# Nanobody design against a bacterial DUF4440 domain-containing protein

Target sequence: MDFKTVIELEKKLLDPSVRKDSTAVDQLLDDSFIEFGTSGRTYDKKIIVERLSEEAPAVVEAYDFSAVQLAPDVIQLRFKTRRRTEDGSLTASLRSSIWKKSGQNWKMIFHQGTKTIP

Starting nanobody, numbered sequentially rather than by an antibody scheme: QVQLQESGGGLVQTGGSLRLSCKASGRTSGIDSMAWSRQAPGKQREFVASIDVDFGRTYYSGSVKGRFTVSRDNAKETVYLQMNDLKPEDSAVYYCAAREDLGYLLFSGRYNYWGRGTQVTVSS

All structures and binding changes described here are computed predictions, not experimental observations.

## Design 1: Gly30Lys and Tyr104Phe

Binder Gly30, in CDR1, only grazes target Ser39. Binder Tyr104, in CDR3, hydrogen-bonds to target Glu10, packs against target Leu14, Phe79, Arg95 and His111, and makes a backbone hydrogen bond with target Glu35.

Predicted binding is weakened relative to the parent, here the starting nanobody, which is kept. No reliable pose emerges, so the loss cannot be traced to either replacement.

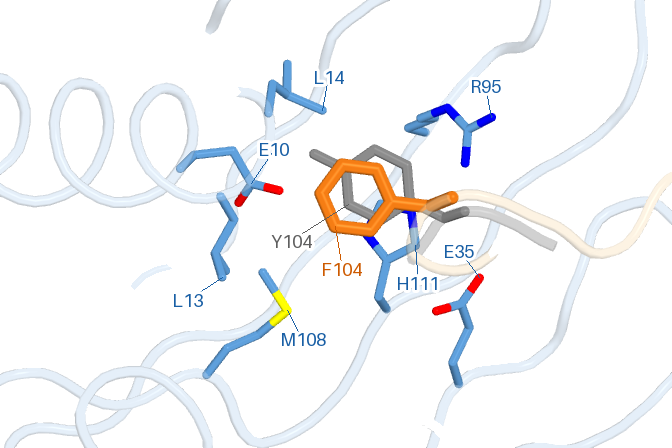
Tyr104Phe among target Glu10, Leu14, Arg95 and His111, with the old side chain gray, the new one orange and target residues blue. Only one of the repeated predictions is pictured each time, with dashes for its possible hydrogen bonds; the text counts only contacts that most of the models share.

## Design 2: Gly103Leu and Leu106Pro

In CDR3, Gly103 lies lightly against target Glu35 and Gly37, while its neighbor Leu106 packs against target Tyr43, Ile48, Arg51 and Leu52.

This binder is predicted to engage the target far less tightly than the parent and is dropped. Its pose is uncertain. Leucine may crowd the space at 103, and proline may distort the loop while giving up hydrophobic contact at 106.

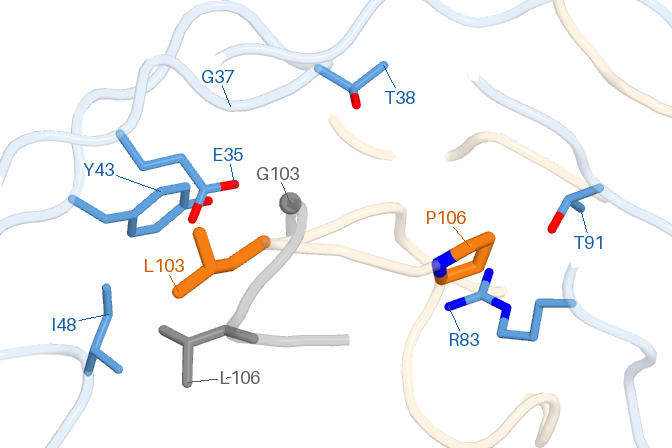
Gly103Leu and Leu106Pro laid onto the parent's pose, near target Glu35, Gly37, Tyr43 and Ile48.

## Design 3: Tyr104Arg and Ser108Asp

The ring of binder Tyr104 sits among target Leu14, Phe79 and His111. Further along CDR3, Ser108 brushes target Ala56 and Arg83.

The modelled consequence for complex formation is a loss, and the parent stays. Arg104 lies along target Ser93, Arg95, Gly113 and Lys115, Asp108 skims target Glu55 and Arg83, and binder Leu105 loses contact with target Leu29. A positive charge at 104 may be unwelcome beside two basic target residues, though the aspartate could also contribute.

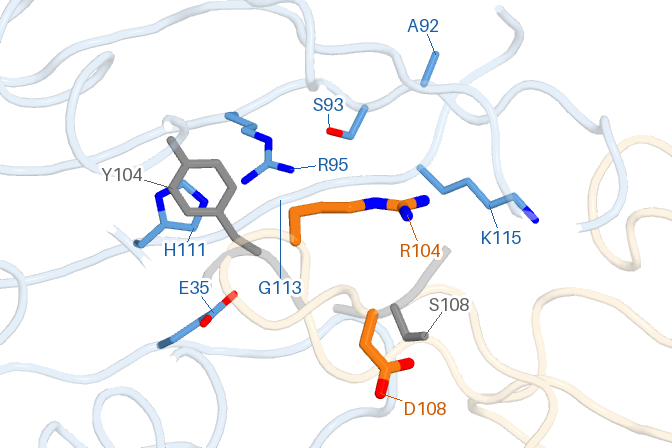
Tyr104Arg and Ser108Asp, with target Glu35, Ser93, Arg95 and Lys115.

## Design 4: Phe55Trp and Gly103Arg

Phe55, in CDR2, rests on target Lys115, Thr116 and Ile117. Binder Gly103 has only marginal contact with the target strand carrying Glu35 and Gly37.

Predicted binding moves downward, so neither replacement is kept. The complex is too uncertain to show new contacts. Both replacements at 103 are bulky and occur in losing designs, which suggests limited room there, but neither is tested alone.

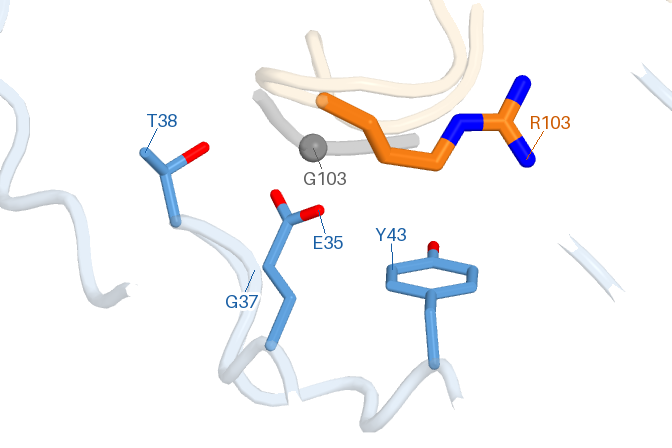
Gly103Arg beside target Glu35, Gly37, Thr38 and Tyr43.

## Design 5: Ser50Lys and Tyr104Asn

Ser50, in CDR2, hydrogen-bonds to target Asp87. Binder Tyr104 presents a broad aromatic surface to target Leu14, Phe79, Arg95 and His111.

Introducing this pair is expected to lower binding, and the parent is retained. There is no dependable pose. Small, polar asparagine may be a poor substitute for a ring, or lysine may be too long for the serine's place despite the nearby negative charge.

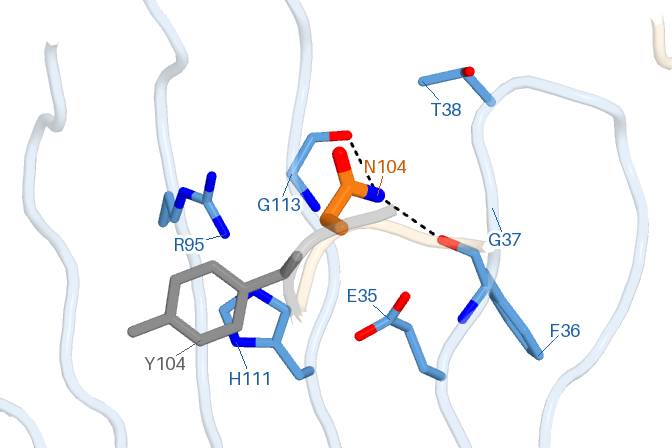
Tyr104Asn with target Glu35, Thr38, Arg95 and His111.

## Design 6: Asp101Pro and Gly109Asp

Both CDR3 residues make only glancing contacts: Asp101 with target Thr38, Ser39 and Lys115, and Gly109 with target Thr85 and Glu86.

In the prediction the pair seems to help binding, and this design becomes the parent. Pro101 packs against target Ser39, while Asp109 forms a salt bridge with target Arg83 and rests on target Thr85. Binder Arg99 gives up its hold on that threonine, and binder Asp32 gains a backbone hydrogen bond with target Lys115. The new charge pair and a loop stiffened by proline are both plausible causes, and their effects cannot be separated.

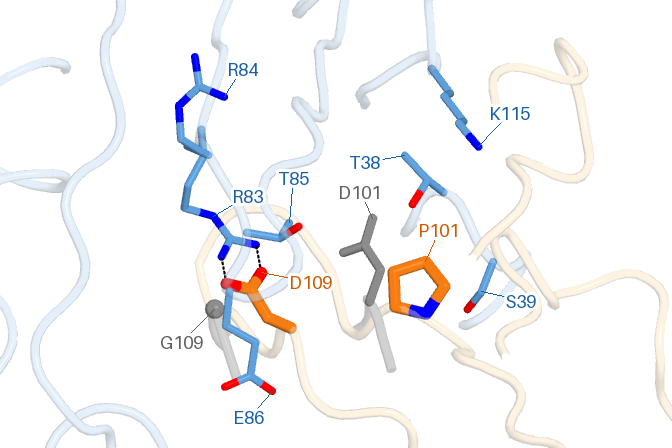
Asp101Pro and Gly109Asp with target Thr38, Ser39, Arg83 and Thr85.

## Design 7: Phe55Tyr and Leu102Thr

Binder Phe55 covers target Lys115 through Ile117. Leu102, in CDR3, makes a backbone hydrogen bond with target Tyr43.

Computed binding is greatly weakened relative to the parent, which stays. With no trustworthy pose, the cause is open. Both replacements add a hydroxyl to a nonpolar position, and threonine also branches close to the backbone, which could strain the loop.

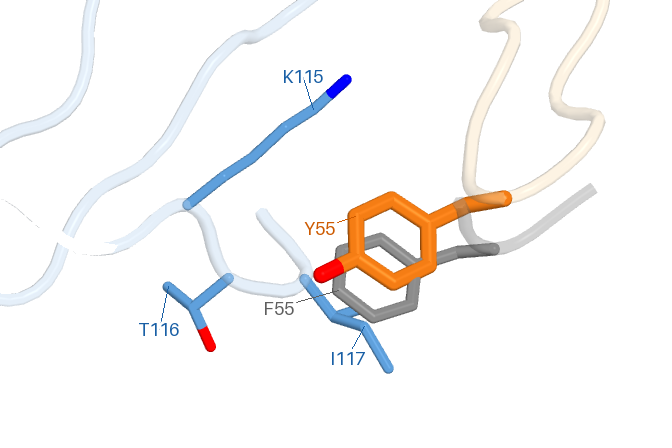
Phe55Tyr beside target Lys115, Thr116 and Ile117.

## Design 8: Phe55Ser and Leu102Ile

The same two binder positions change: Phe55, whose ring lies on target Lys115 through Ile117, and Leu102, whose backbone bonds to target Tyr43.

The resulting binder is modelled to hold the target much less tightly than the parent and is discarded. Ser55 makes no lasting contact, Ile102 packs against target Tyr43 without the hydrogen bond, and binder Glu100 loses its salt bridge to target Arg41. Losing the ring probably costs packing. Isoleucine shares threonine's beta branch, so a disturbed backbone at 102 could also explain both this design and the previous one.

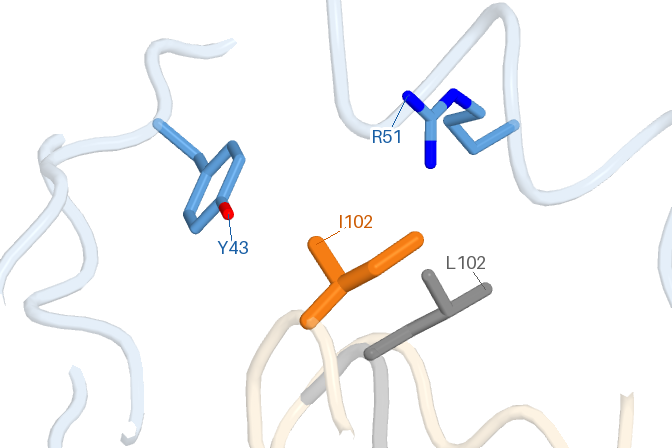
Leu102Ile beside target Tyr43 and Arg51.

## Design 9: Arg99Ala and Phe107Ser

In the parent's CDR3, Arg99 only skims target Thr85 and Thr91, whereas Phe107 packs against target Arg19, Glu55, Ala58 and Val60.

The predicted effect on complex formation is a loss, leaving the parent in place. Ala99 has no stable contact, and Ser107 keeps only target Glu55, adding a backbone hydrogen bond to it. Binder Asp109 loses target Arg83 and Thr85, and binder Leu105 loses target Phe33. The ring at 107 may both cover a nonpolar patch and brace the loop, although removing Arg99 could matter too.

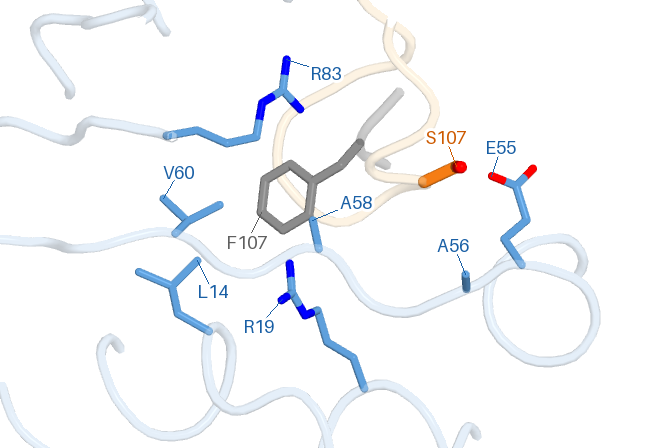
Phe107Ser with target Arg19, Glu55, Ala58 and Val60.

## Design 10: Tyr104Phe

This single replacement removes the hydroxyl from binder Tyr104, which hydrogen-bonds to target Glu10 while its ring contacts target Leu14, Phe79, Arg95 and His111.

The direction of predicted binding is upward, and Phe104 is carried forward. The ring now lies against target Thr38, Ser93, Arg95, Gly113 and Thr114, with backbone hydrogen bonds to target Glu35 and Arg95. Binder Arg57 gains contact with target Pro118 and binder Pro101 bonds to target Arg41, while binder Ser50 and Tyr111 lose their hydrogen bonds to target Asp87.

Without its hydroxyl, the ring apparently finds a better seat on the target's strands. The same replacement appears in Design 1, so that loss may reflect Gly30Lys or the different parent.

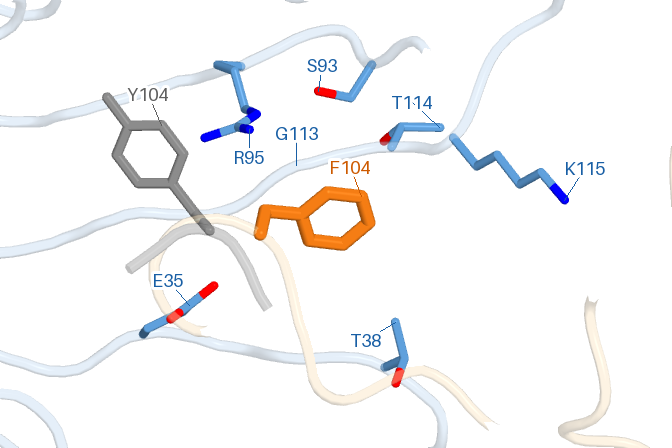
Tyr104Phe with target Glu35, Thr38, Ser93, Arg95 and Gly113.

## Design 11: Asp54Gly and Leu105Gly

Asp54, in CDR2, forms a salt bridge with target Lys115. Leu105, in CDR3, nestles among target Leu13, Phe33, Ile48 and His111, with backbone hydrogen bonds to target Arg19 and Glu35.

Introducing the two glycines is predicted to lower binding sharply, and the parent is kept. No pose can be assigned with confidence. The likely costs are a missing charge pair, an emptied hydrophobic pocket and floppier loops, in unknown proportions.

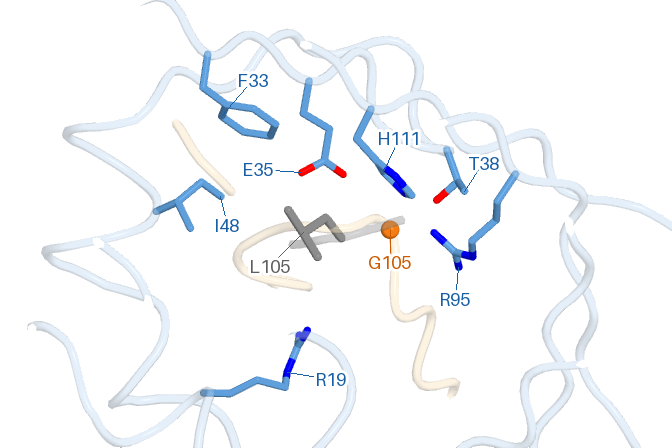
Leu105Gly with target Arg19, Phe33, Ile48 and His111.

## Design 12: Leu106Thr

In this parent, binder Leu106 leans on target Tyr43 and Arg51 and makes a backbone hydrogen bond with target Glu35.

The replacement seems to hurt modelled binding badly and is dropped. Thr106 touches only target Leu52. Binder Pro101 and Leu102 lose backbone hydrogen bonds to target Arg41 and Thr38 respectively, and binder Asp32 loses its salt bridge with target Lys115. Gains elsewhere, including a restored bond from binder Ser50 to target Asp87, do not compensate. Leucine's longer, nonpolar side chain probably helps seat this whole stretch of CDR3.

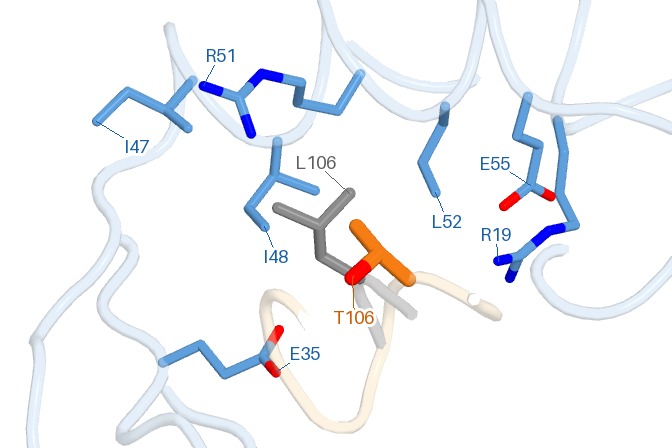
Leu106Thr near target Glu35, Ile48, Arg51 and Leu52.

## Design 13: Ile31Leu and Arg57Leu

Ile31, in CDR1, has no persistent contact with the target. Arg57, in CDR2, packs against target Pro118.

Predicted binding is improved relative to the parent, and both replacements are carried forward. Leu31 still makes no stable contact, Leu57 keeps the packing against target Pro118, and binder Pro101 loses its hydrogen bond to target Arg41. The contacts do not clearly explain the gain. Leucine may suit the nonpolar proline ring better than arginine does, or position 31 may act indirectly through loop shape.

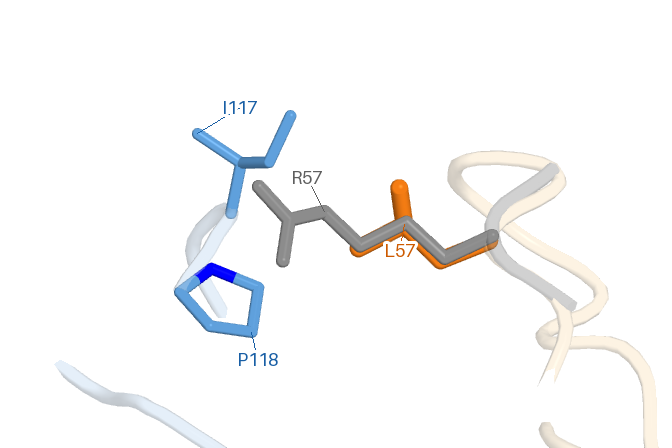
Arg57Leu beside target Ile117 and Pro118.

## Design 14: Leu105His

Binder Leu105 fills the pocket formed by target Leu13, Phe33, Ile48 and His111, and its backbone bonds to target Arg19 and Glu35.

The binder bearing histidine is expected to engage the target far less tightly than the parent, which stays. His105 gains a hydrogen bond to target Glu35 and contact with target Met108, but loses target Leu13 and Arg19. The pose shifts, and binder Pro101 and Leu102 lose their backbone hydrogen bonds to target Thr38. A flat, polar ring probably fits this largely hydrophobic pocket poorly and displaces the loop.

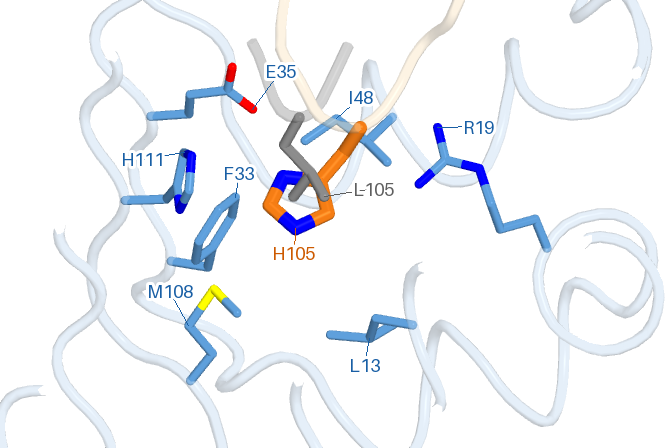
Leu105His among target Leu13, Phe33, Glu35, Ile48, Met108 and His111.

## Design 15: Gly56Ala

This replacement adds a methyl group to Gly56, a CDR2 residue with no stable target contact.

The computed consequence for complex formation is essentially no difference, and the parent is retained. Ala56 likewise makes no lasting contact, though binder Pro101 regains its hydrogen bond to target Arg41. The methyl presumably has nothing on the target to pack against or clash with.

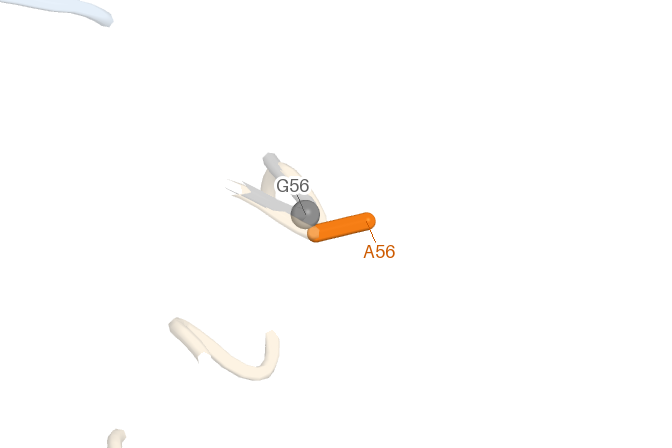
Gly56Ala, with no target residue close enough to be drawn.

## The best design

Design 13 is the best overall. It carries Ile31Leu, Arg57Leu, Asp101Pro, Tyr104Phe and Gly109Asp, has a confidently modelled interface, and is predicted to bind far better than the starting nanobody.

Final sequence: QVQLQESGGGLVQTGGSLRLSCKASGRTSGLDSMAWSRQAPGKQREFVASIDVDFGLTYYSGSVKGRFTVSRDNAKETVYLQMNDLKPEDSAVYYCAAREPLGFLLFSDRYNYWGRGTQVTVSS

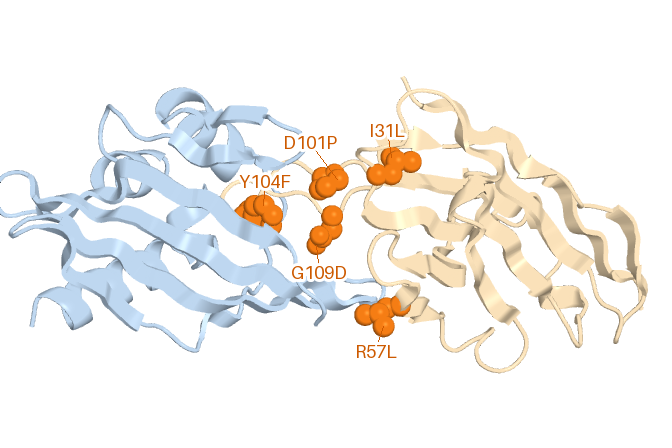
The whole final complex, with the target pale blue, the binder pale orange and side chains that differ from the start as orange spheres.

## What this target wants from a binder

The predictions favor a hydrophobic run in CDR3: phenylalanine at 104 against the target's strands, leucine at 105 in the pocket around target Phe33, leucine at 106 against target Tyr43 and Arg51, and phenylalanine at 107 over target Ala58 and Val60. Single replacements support the first three choices. Backbone hydrogen bonds to target Glu35 and Thr38 secure this stretch. Proline at 101 and aspartate at 109, the latter facing target Arg83, are favored as a pair.

In the favored CDR2, Asp52 and Asp54 pair with target Lys115, while Phe55 and Leu57 cover the target's C-terminal residues.

The predictions most clearly disfavor the polar replacements at binder positions 105 and 106, even when a new hydrogen bond forms. Paired replacements also argue, less firmly, against bulk at 103, beta branching at 102, arginine or asparagine at 104, and giving up phenylalanine at 55 or 107.